The target was a cupin domain-containing protein. Its binding site combined an exposed β-strand edge, a neighboring helix and the loops around them.

Target sequence: MAQEYIKFNDTIIHQPDEFSESFASTSTNDSGRTQDGVAHNTFMFTVENFSFKATHMHPWESAQIMQMIVGQQRFKAHYFSPYYGAWRDDYFYVSQGSISAKTLELGAEDLTDLSFNMICINPL

Starting design, a 66-residue minibinder: QTYTLNWNRVQVDGRDVIDFELEVEGEPLSEEELRRIVEAMLRRFGLSPESLPDHEVRVRYRSRRQ

Backbone model:
């Protein structure tokens, strides 16, 4: 019965309008023998990637998230993983994203929209 | 006016760099106005240079229009 919420660093953040799983695969440049022309072993590992989109947030809500995703190298997320079929905790980083607002006036009701991809540090 | 702040985190020579790009939809703004807006947005979100001690912060401006 308990409602699960997405948390960053054990803090419930503004819940997104979109939280969609995808997978990122990373090939390492195999540094084996470079001079003999033998095919190099490419080691690939796969991580979860989530598209996070939230709209109509109060500035303090978006600032809380921004400080965790941009102000830190990585952060802990509590999230539902369709791959694992369960809520779990893992560490993520964000390399790029976008935040928009219609006004910067002090004291005005200004709402922000936030979009970014969060990439799991640990492979599946 | 719509103000969009895009960021991109990259590594240059082992240093962490955050590029911020301000996009403004609407009437063109002077470079001084754009700079002031970026500073205000960064301050509002707690992303001033003093809050990012291990990063080089770069800022660019773009008017999205026409």
């Amino acid at each position: 019965m308990a409602q699960e919420y997405i948390k960053f660093n054990d803090t419930i953040i503004h819940q997104p309008d979109e939280f969609s799983e995808s997978f990122a695969s990373t090939s390492t440049n195999d540094s084996g023998r470079t001079q003999d022309g033998v095919a190099h072993n490419t080691f690939m590992f796969t991580v979860e990637n989530f598209s996070f989109k939230a709209t109509h947030m109060h500035p303090w809500e978006s600032a809380q998230i921004m400080q965790m995703i941009v102000g830190q190298q990585r952060f802990k997320a509590h999230y539902f993983s369709p791959y694992y079929g369960a809520w779990r905790d893992d560490y993520f980083y964000v390399s790029q994203g976008s935040i928009s607002a219609k006004t910067l006036e002090l004291g005005a009701e200004d709402l922000t929209d936030l979009s970014f991809n969060m990439i799991c540090i640990n492979p599946l | 006016q719509t103000y969009t702040l895009n960021w991109n985190r990259v590594q240059v020579d082992g240093r962490d760099v955050i590029d911020f790009e301000l996009e403004v939809e609407g009437e063109p703004l002077s470079e001084e106005e754009l700079r002031r807006i970026v500073e205000a947005m960064l301050r509002r979100f707690g992303l001033s240079p003093e809050s990012l001690p291990d990063h080089e912060v770069r800022v660019r401006y773009r008017s999205r229009r026409q």

The binder's first strand paired with the target's Ser95–Ala101 stretch through backbone hydrogen bonds, while its helix and the following loop lay against the target's Pro59–Gly71 segment and Leu104. Below, residues numbered under 56 belong to the binder and all higher ones to the target. Structures were computed, and each statement about binding is a prediction drawn from the modeled interface, not a measurement. The starting design served as the baseline until a variant surpassed it.

The first variant, Tyr3→Glu, Asn6→Glu and Phe45→Trp, was predicted to bind worse. Glu3 kept the backbone bond to the target's Ala101 but exchanged contact with Lys102 for Thr103, and Glu6 lacked the hydrogen bond to Ser98. Trp45 reached Met66 while losing Ser62 and the backbone bond to Gln67, suggesting that the larger ring fitted the target helix less well. The binder's Arg44 also lost its salt bridge to Asp110.

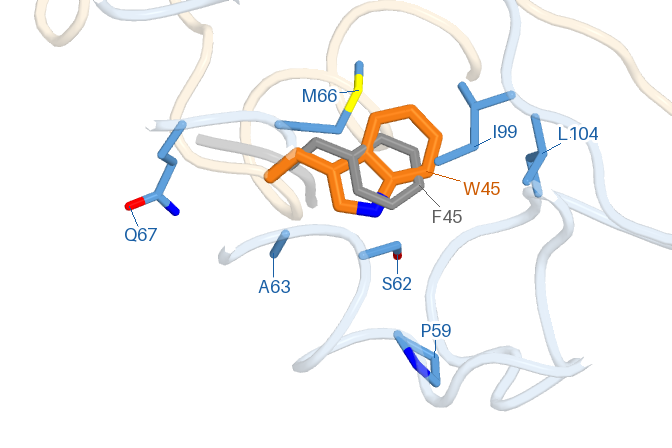
Phe45→Trp beside target Ala63, Met66, Gln67 and Ile99, with the old side chain gray, the new one orange and target residues blue. Only one of the repeated predictions is pictured each time, with dashes for its possible hydrogen bonds; the description keeps to bonds found in a majority of the models.

With Gln1→Met, Leu5→Trp and Arg44→Glu, predicted binding was greatly reduced. Position 1 remained peripheral, and Trp5 added packing against the target's Ile99. Glu44 still touched Pro59 but lost arginine's contacts with Leu104 and Asp110. The charge reversal put a carboxylate near an acidic target loop, where repulsion may have contributed.

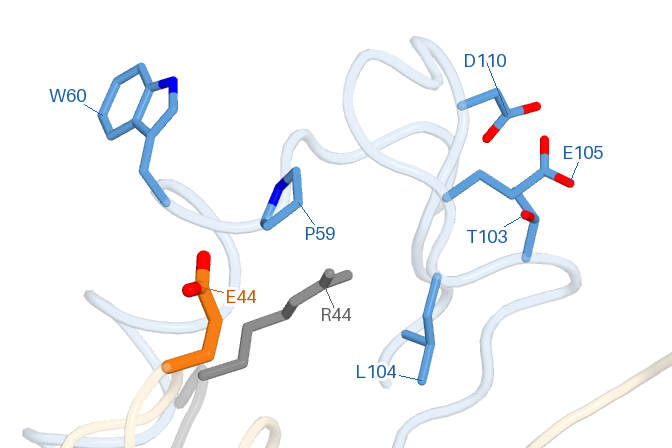
Arg44→Glu near target Pro59, Leu104 and Asp110.

Combining Asn6→Leu, Trp7→Gln and Phe45→Ser sharply reduced predicted binding, and the binder could not be placed reliably. In the baseline, Trp7 lay between the target's helix and strands, against Met66, Ile69, Val70, Val94, Leu114 and Phe116, while Phe45 covered Ser62, Ala63 and Ile99. Smaller polar side chains probably could not fill these largely nonpolar sites. Leucine also could not supply Asn6's hydrogen bond to Ser98.

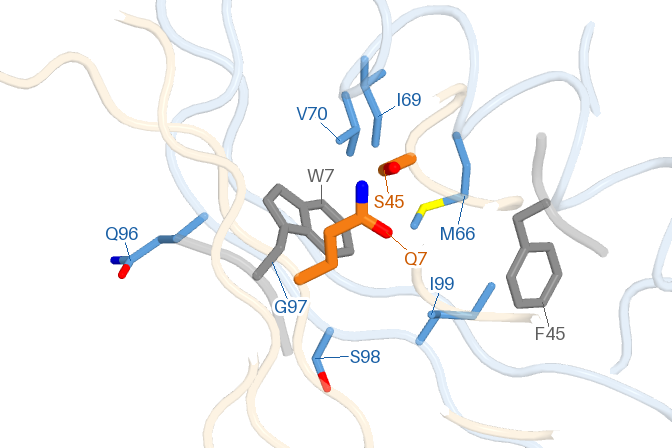
Trp7→Gln and Phe45→Ser, overlaid on the baseline pose, near target Met66, Val70 and Ile99.

Thr2→Ile, Tyr3→Thr and Trp7→Gln gave a variant predicted to bind much worse, again with an uncertain placement. Thr2 had only grazed the target, whereas Tyr3 had rested on Lys102 and Leu104. The shared Trp7→Gln change pointed to the tryptophan pocket as a likely cause, although Phe45 was the only other large anchor restored here and the loss of Tyr3 may have mattered too.

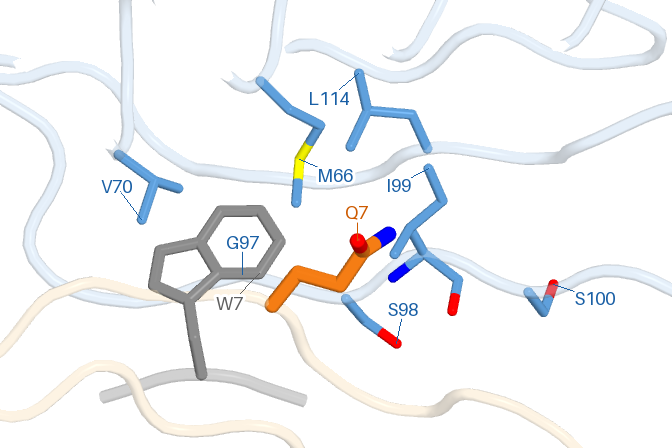
Trp7→Gln, overlaid on the baseline pose, near target Met66, Val70 and Leu114.

Predicted binding fell steeply with Leu5→Asn and Phe45→Trp. Asn5 preserved the backbone pairing with the target's Ile99 but put a polar amide beside that nonpolar residue, a plausible burial penalty. Trp45 again gained Met66 at the expense of Ser62 and Gln67. Elsewhere, the binder's Arg9 lost backbone bonds to Ile69 and Val94, and Arg44 lost its salt bridge.

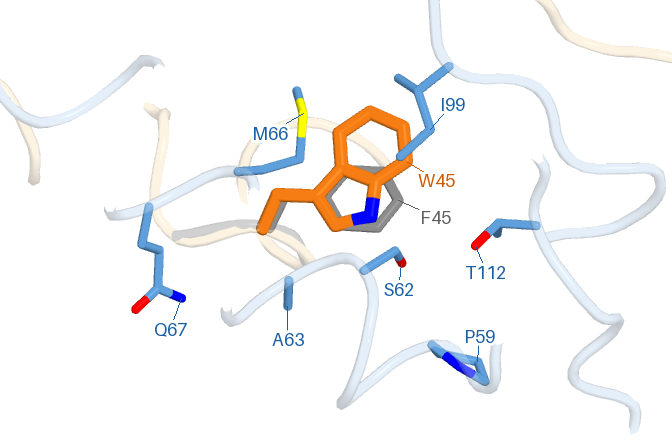
Phe45→Trp among target Ser62, Ala63, Met66 and Ile99.

The Tyr3→Ile and Leu5→Met variant was predicted to bind worse. Both residues kept their strand pairing, and Met5 added contact with the target's Ile99. Ile3, however, touched Thr103 in place of Lys102 and Leu104, and the binder's Met41 also lost Leu104. Poorer coverage of that leucine may have outweighed the gain, along with contacts lost by the binder's Leu47 and Leu52.

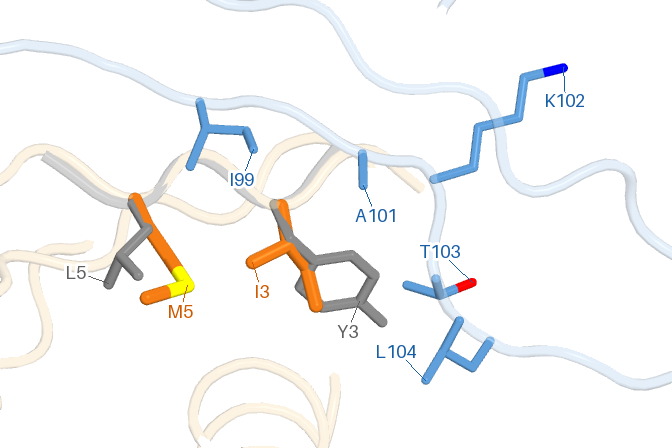
Tyr3→Ile and Leu5→Met along target Ile99, Ala101, Lys102 and Leu104.

Trp7→His with Leu47→Ala markedly reduced predicted binding. His7 stayed at the target's Val70, Gln96 and Gly97 and added a hydrogen bond to the Gly97 backbone, but it no longer reached Met66, Ile69, Val94, Leu114 or Phe116. Ala47 lost Met66 and only brushed Val70. New polar contacts, including an Arg44 salt bridge to Glu109, apparently did not compensate for the missing nonpolar bulk.

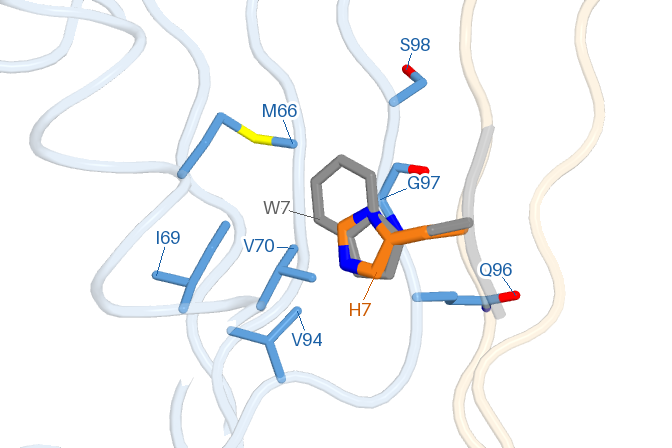
Trp7→His near target Met66, Val70, Val94 and Gly97.

A variant carrying Trp7→Tyr, Arg9→Gly and Phe20→Leu was predicted to bind far worse. Tyr7 retained more of the pocket than histidine had, yet missed the target's Ile69, Leu114 and Phe116. Gly9 kept only the backbone pairing with Ser95, giving up arginine's bonds around the end of the target helix, and Leu20 lost a marginal contact with Val70. Incomplete filling of the pocket was one likely contributor.

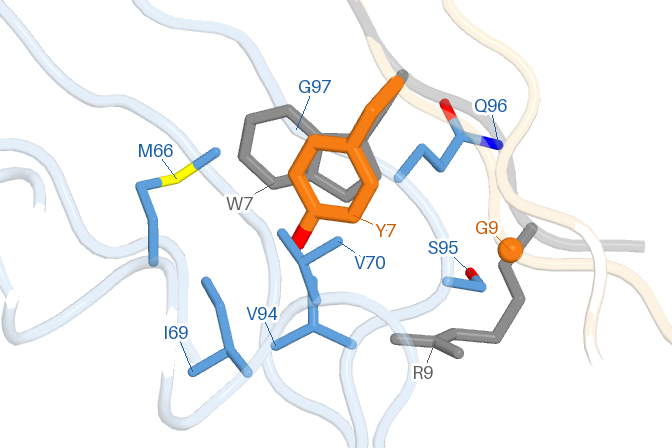
Trp7→Tyr and Arg9→Gly near target Ile69, Val70, Val94 and Ser95.

Predicted binding was reduced by Met41→Val, Phe45→Leu and Leu47→Met. Val41 and Leu45 both reached the target's Leu111, Leu45 traded Ser62 for Met66, and Met47 added Gln67. The binder's Arg44 switched its salt bridge from Asp110 to Glu109, and Asn6 lost its bond to Ser98. With packing broadly maintained, the contacts did not clearly explain the decline.

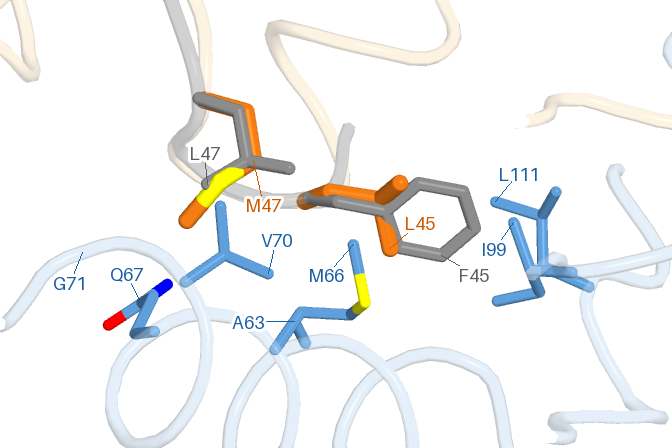
Phe45→Leu and Leu47→Met against target Ala63, Met66, Gln67 and Leu111.

Gln1→Pro, Arg9→Lys and Glu27→Ala left predicted binding essentially unchanged. Positions 1 and 27 had little or no contact with the target before or after. Lys9 reproduced arginine's hydrogen bonds to the backbone of Ile69, Val70 and Gln72, missing only Val94. Either long, positively charged side chain seemed suited to the carbonyls exposed at the end of the target helix. The starting design remained the baseline.

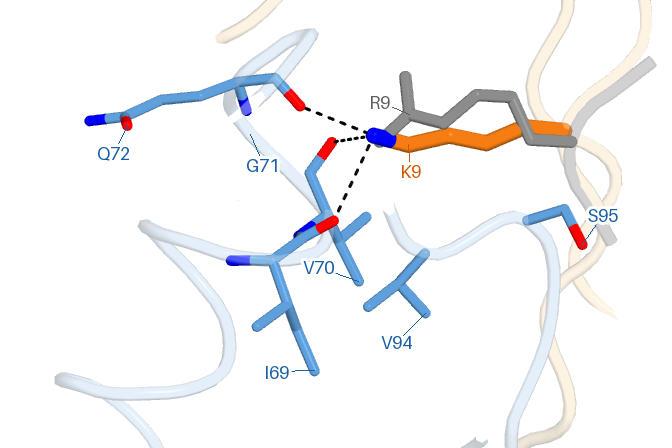
Arg9→Lys beside target Ile69, Val70, Gln72 and Val94.

The pair Leu5→Arg and Phe45→Tyr was predicted to bind much worse, and no dependable binding arrangement emerged. Both original residues had adjoined the target's Ile99, Leu5 through its backbone and Phe45 through its ring. A charge and a hydroxyl may have been costly to bury there, but their effects could not be separated.

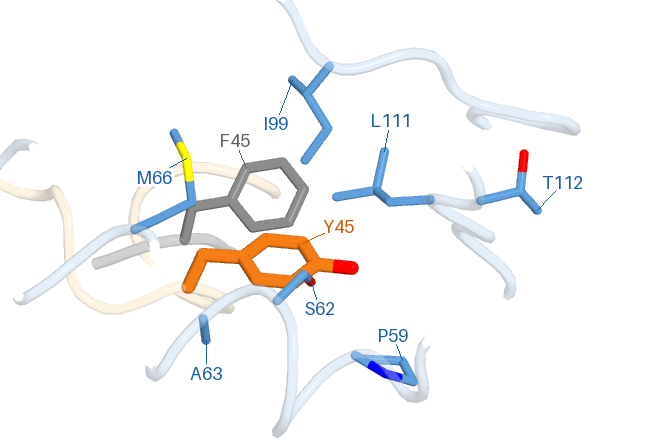
Phe45→Tyr near target Ser62, Ala63, Met66 and Ile99.

Ile18→Phe together with Leu47→Ala lowered predicted binding. Phe18 touched the target's Val70, as isoleucine had, and found no new partner. Ala47 again withdrew from Met66 and most of Val70, while the binder's Arg9 lost its Val70 packing and Val94 bond and Arg44 lost its salt bridge. Alanine appeared too short to cover this nonpolar face of the helix.

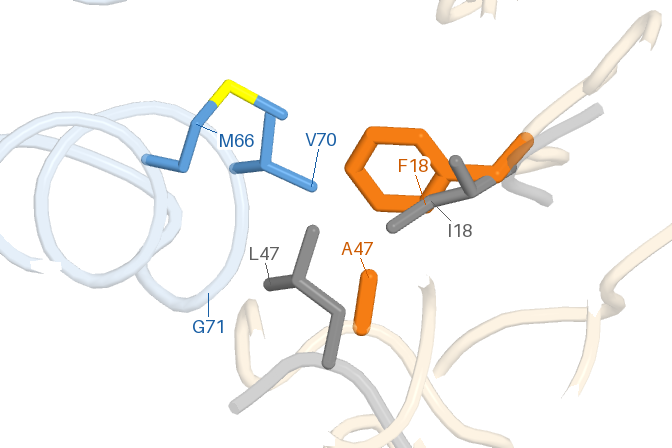
Leu47→Ala and Ile18→Phe near target Met66, Val70 and Gly71.

The variant with Arg9→Asn, Ala40→Gln and Arg44→Leu was predicted to bind better. Asn9 kept only its contacts with the target's Ser95, but Gln40, unlike alanine, lay against Leu104 and hydrogen-bonded to its backbone, a role Arg44 had held. Leu44 kept Pro59 and packed against Glu109 and Leu111, while the binder's Phe45 gained Met66 and Leu111. This broader packing plausibly outweighed the loss of the Asp110 salt bridge and several hydrogen bonds, although no change was isolated. All three changes entered the new baseline.

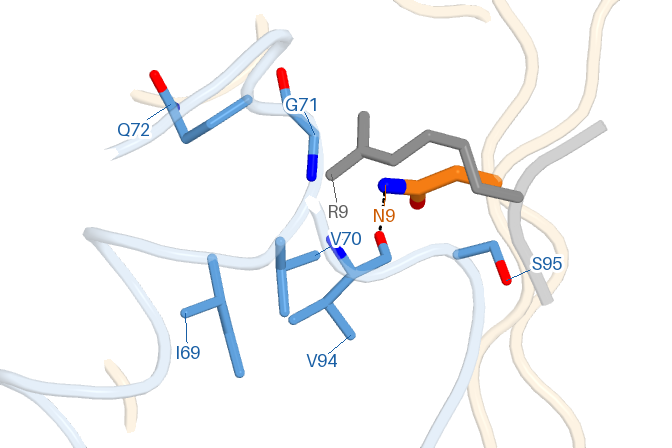
Arg9→Asn near target Val70, Gln72, Val94 and Ser95.

Against this baseline, Tyr3→Leu, Gln40→Leu and Leu47→Lys greatly reduced predicted binding. Leu3 kept the target's Leu104 but lost Lys102, and Leu40 could touch Leu104 without bonding to its backbone. Lys47 had no lasting contact where leucine had covered Met66, Gln67 and Val70, consistent with a charged side chain avoiding a nonpolar patch. The binder's Leu44 also lost Pro59 and Glu109.

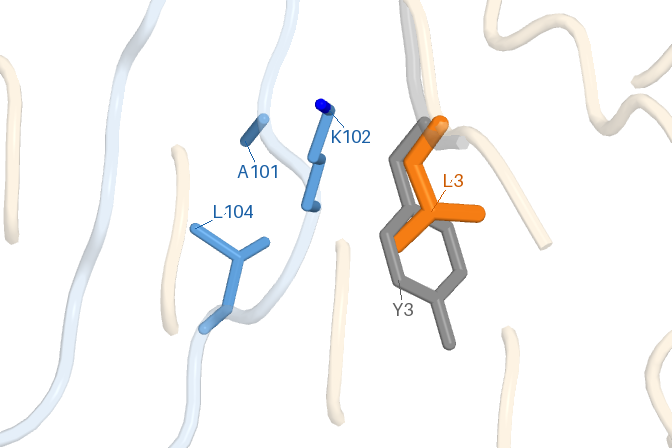
Tyr3→Leu beside target Ala101, Lys102 and Leu104.

Thr4→Ala, Met41→Gln and Phe45→Leu yielded a variant predicted to bind worse. Ala4 lacked threonine's hydrogen bond to the target's Ser100, though the binder's Asn6 regained one to Ser98. Gln41 still touched Leu104, now with a more polar side chain, and Leu45 kept phenylalanine's contacts except Leu111. Several modest losses may have added up.

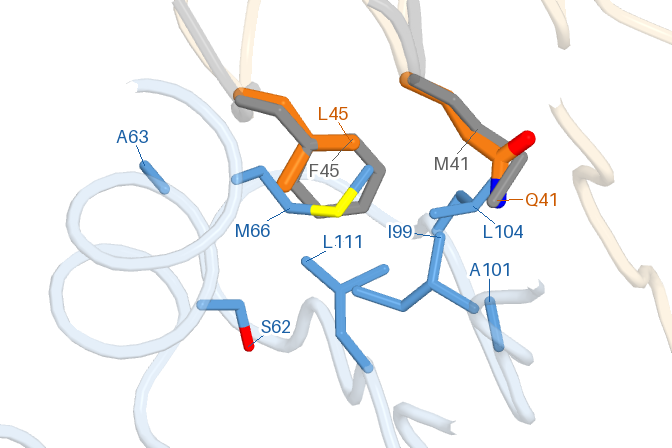
Phe45→Leu and Met41→Gln near target Met66, Ile99, Leu104 and Leu111.

Predicted binding was improved by Asn9→Lys and Phe20→Tyr. Lys9 reached past the target's Ser95 to pack on Val70 and hydrogen-bond to the backbone of Val70 and Gln72. The binder's Asp16 recovered its bond to Gln73, and Leu52 its contact with Gly71. Tyr20, like phenylalanine, only skimmed Val70, so lysine was the likelier source of the gain, though it was not tested alone. Both changes were retained.

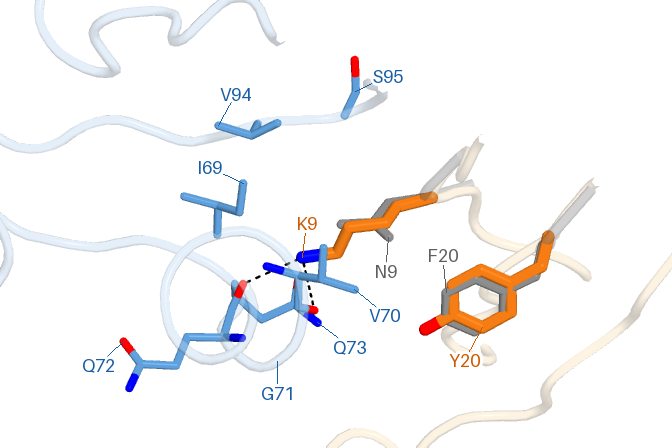
Asn9→Lys and Phe20→Tyr near target Val70, Gln72, Gln73 and Ser95.

This last variant was the best overall. It differed from the start by Arg9→Lys, Phe20→Tyr, Ala40→Gln and Arg44→Leu, had a confidently modeled interface and was predicted to bind far better.

Final design: QTYTLNWNKVQVDGRDVIDYELEVEGEPLSEEELRRIVEQMLRLFGLSPESLPDHEVRVRYRSRRQ

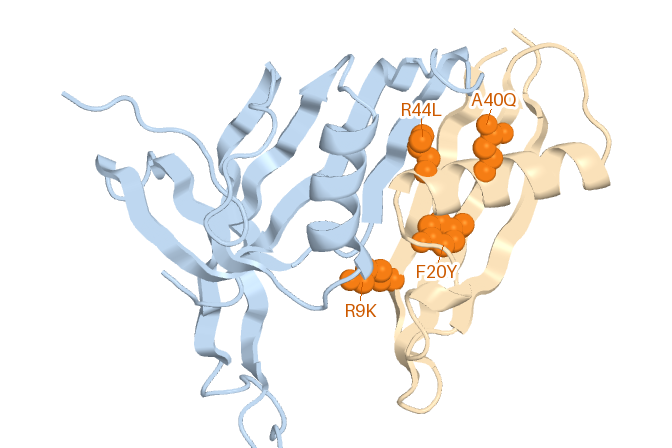
The final complex, with the target pale blue, the binder pale orange and side chains that differ from the start as orange spheres.

Taken together, the predictions favored a binder strand paired through positions 3, 5, 7 and 9 with the target's Ala101, Ile99, Gly97 and Ser95, with Trp7 filling the pocket between helix and strands. They favored Phe45 over Ala63, Met66, Ile99 and Leu111, leucine at position 5 beside Ile99, and Leu47 over Met66 and Val70. Around the target's Leu104, the preferred set was Tyr3 and Met41 for packing and Gln40 for a backbone hydrogen bond, with Leu44 against nearby Leu111. Position 9 appeared best served by a long, positively charged donor reaching the end of the target helix, although a variant with asparagine there still improved. At the margins, the best design kept Thr4 bonded to Ser100 and Asp16 to Gln73.

The predictions disfavored smaller residues at position 7, replacements for Phe45, polar or charged residues at 5, alanine or lysine at 47, and an acidic residue at 44. Because changes were always made in combination, these preferences were inferences, best supported where a pattern recurred, as for Trp7, Phe45 and Leu47.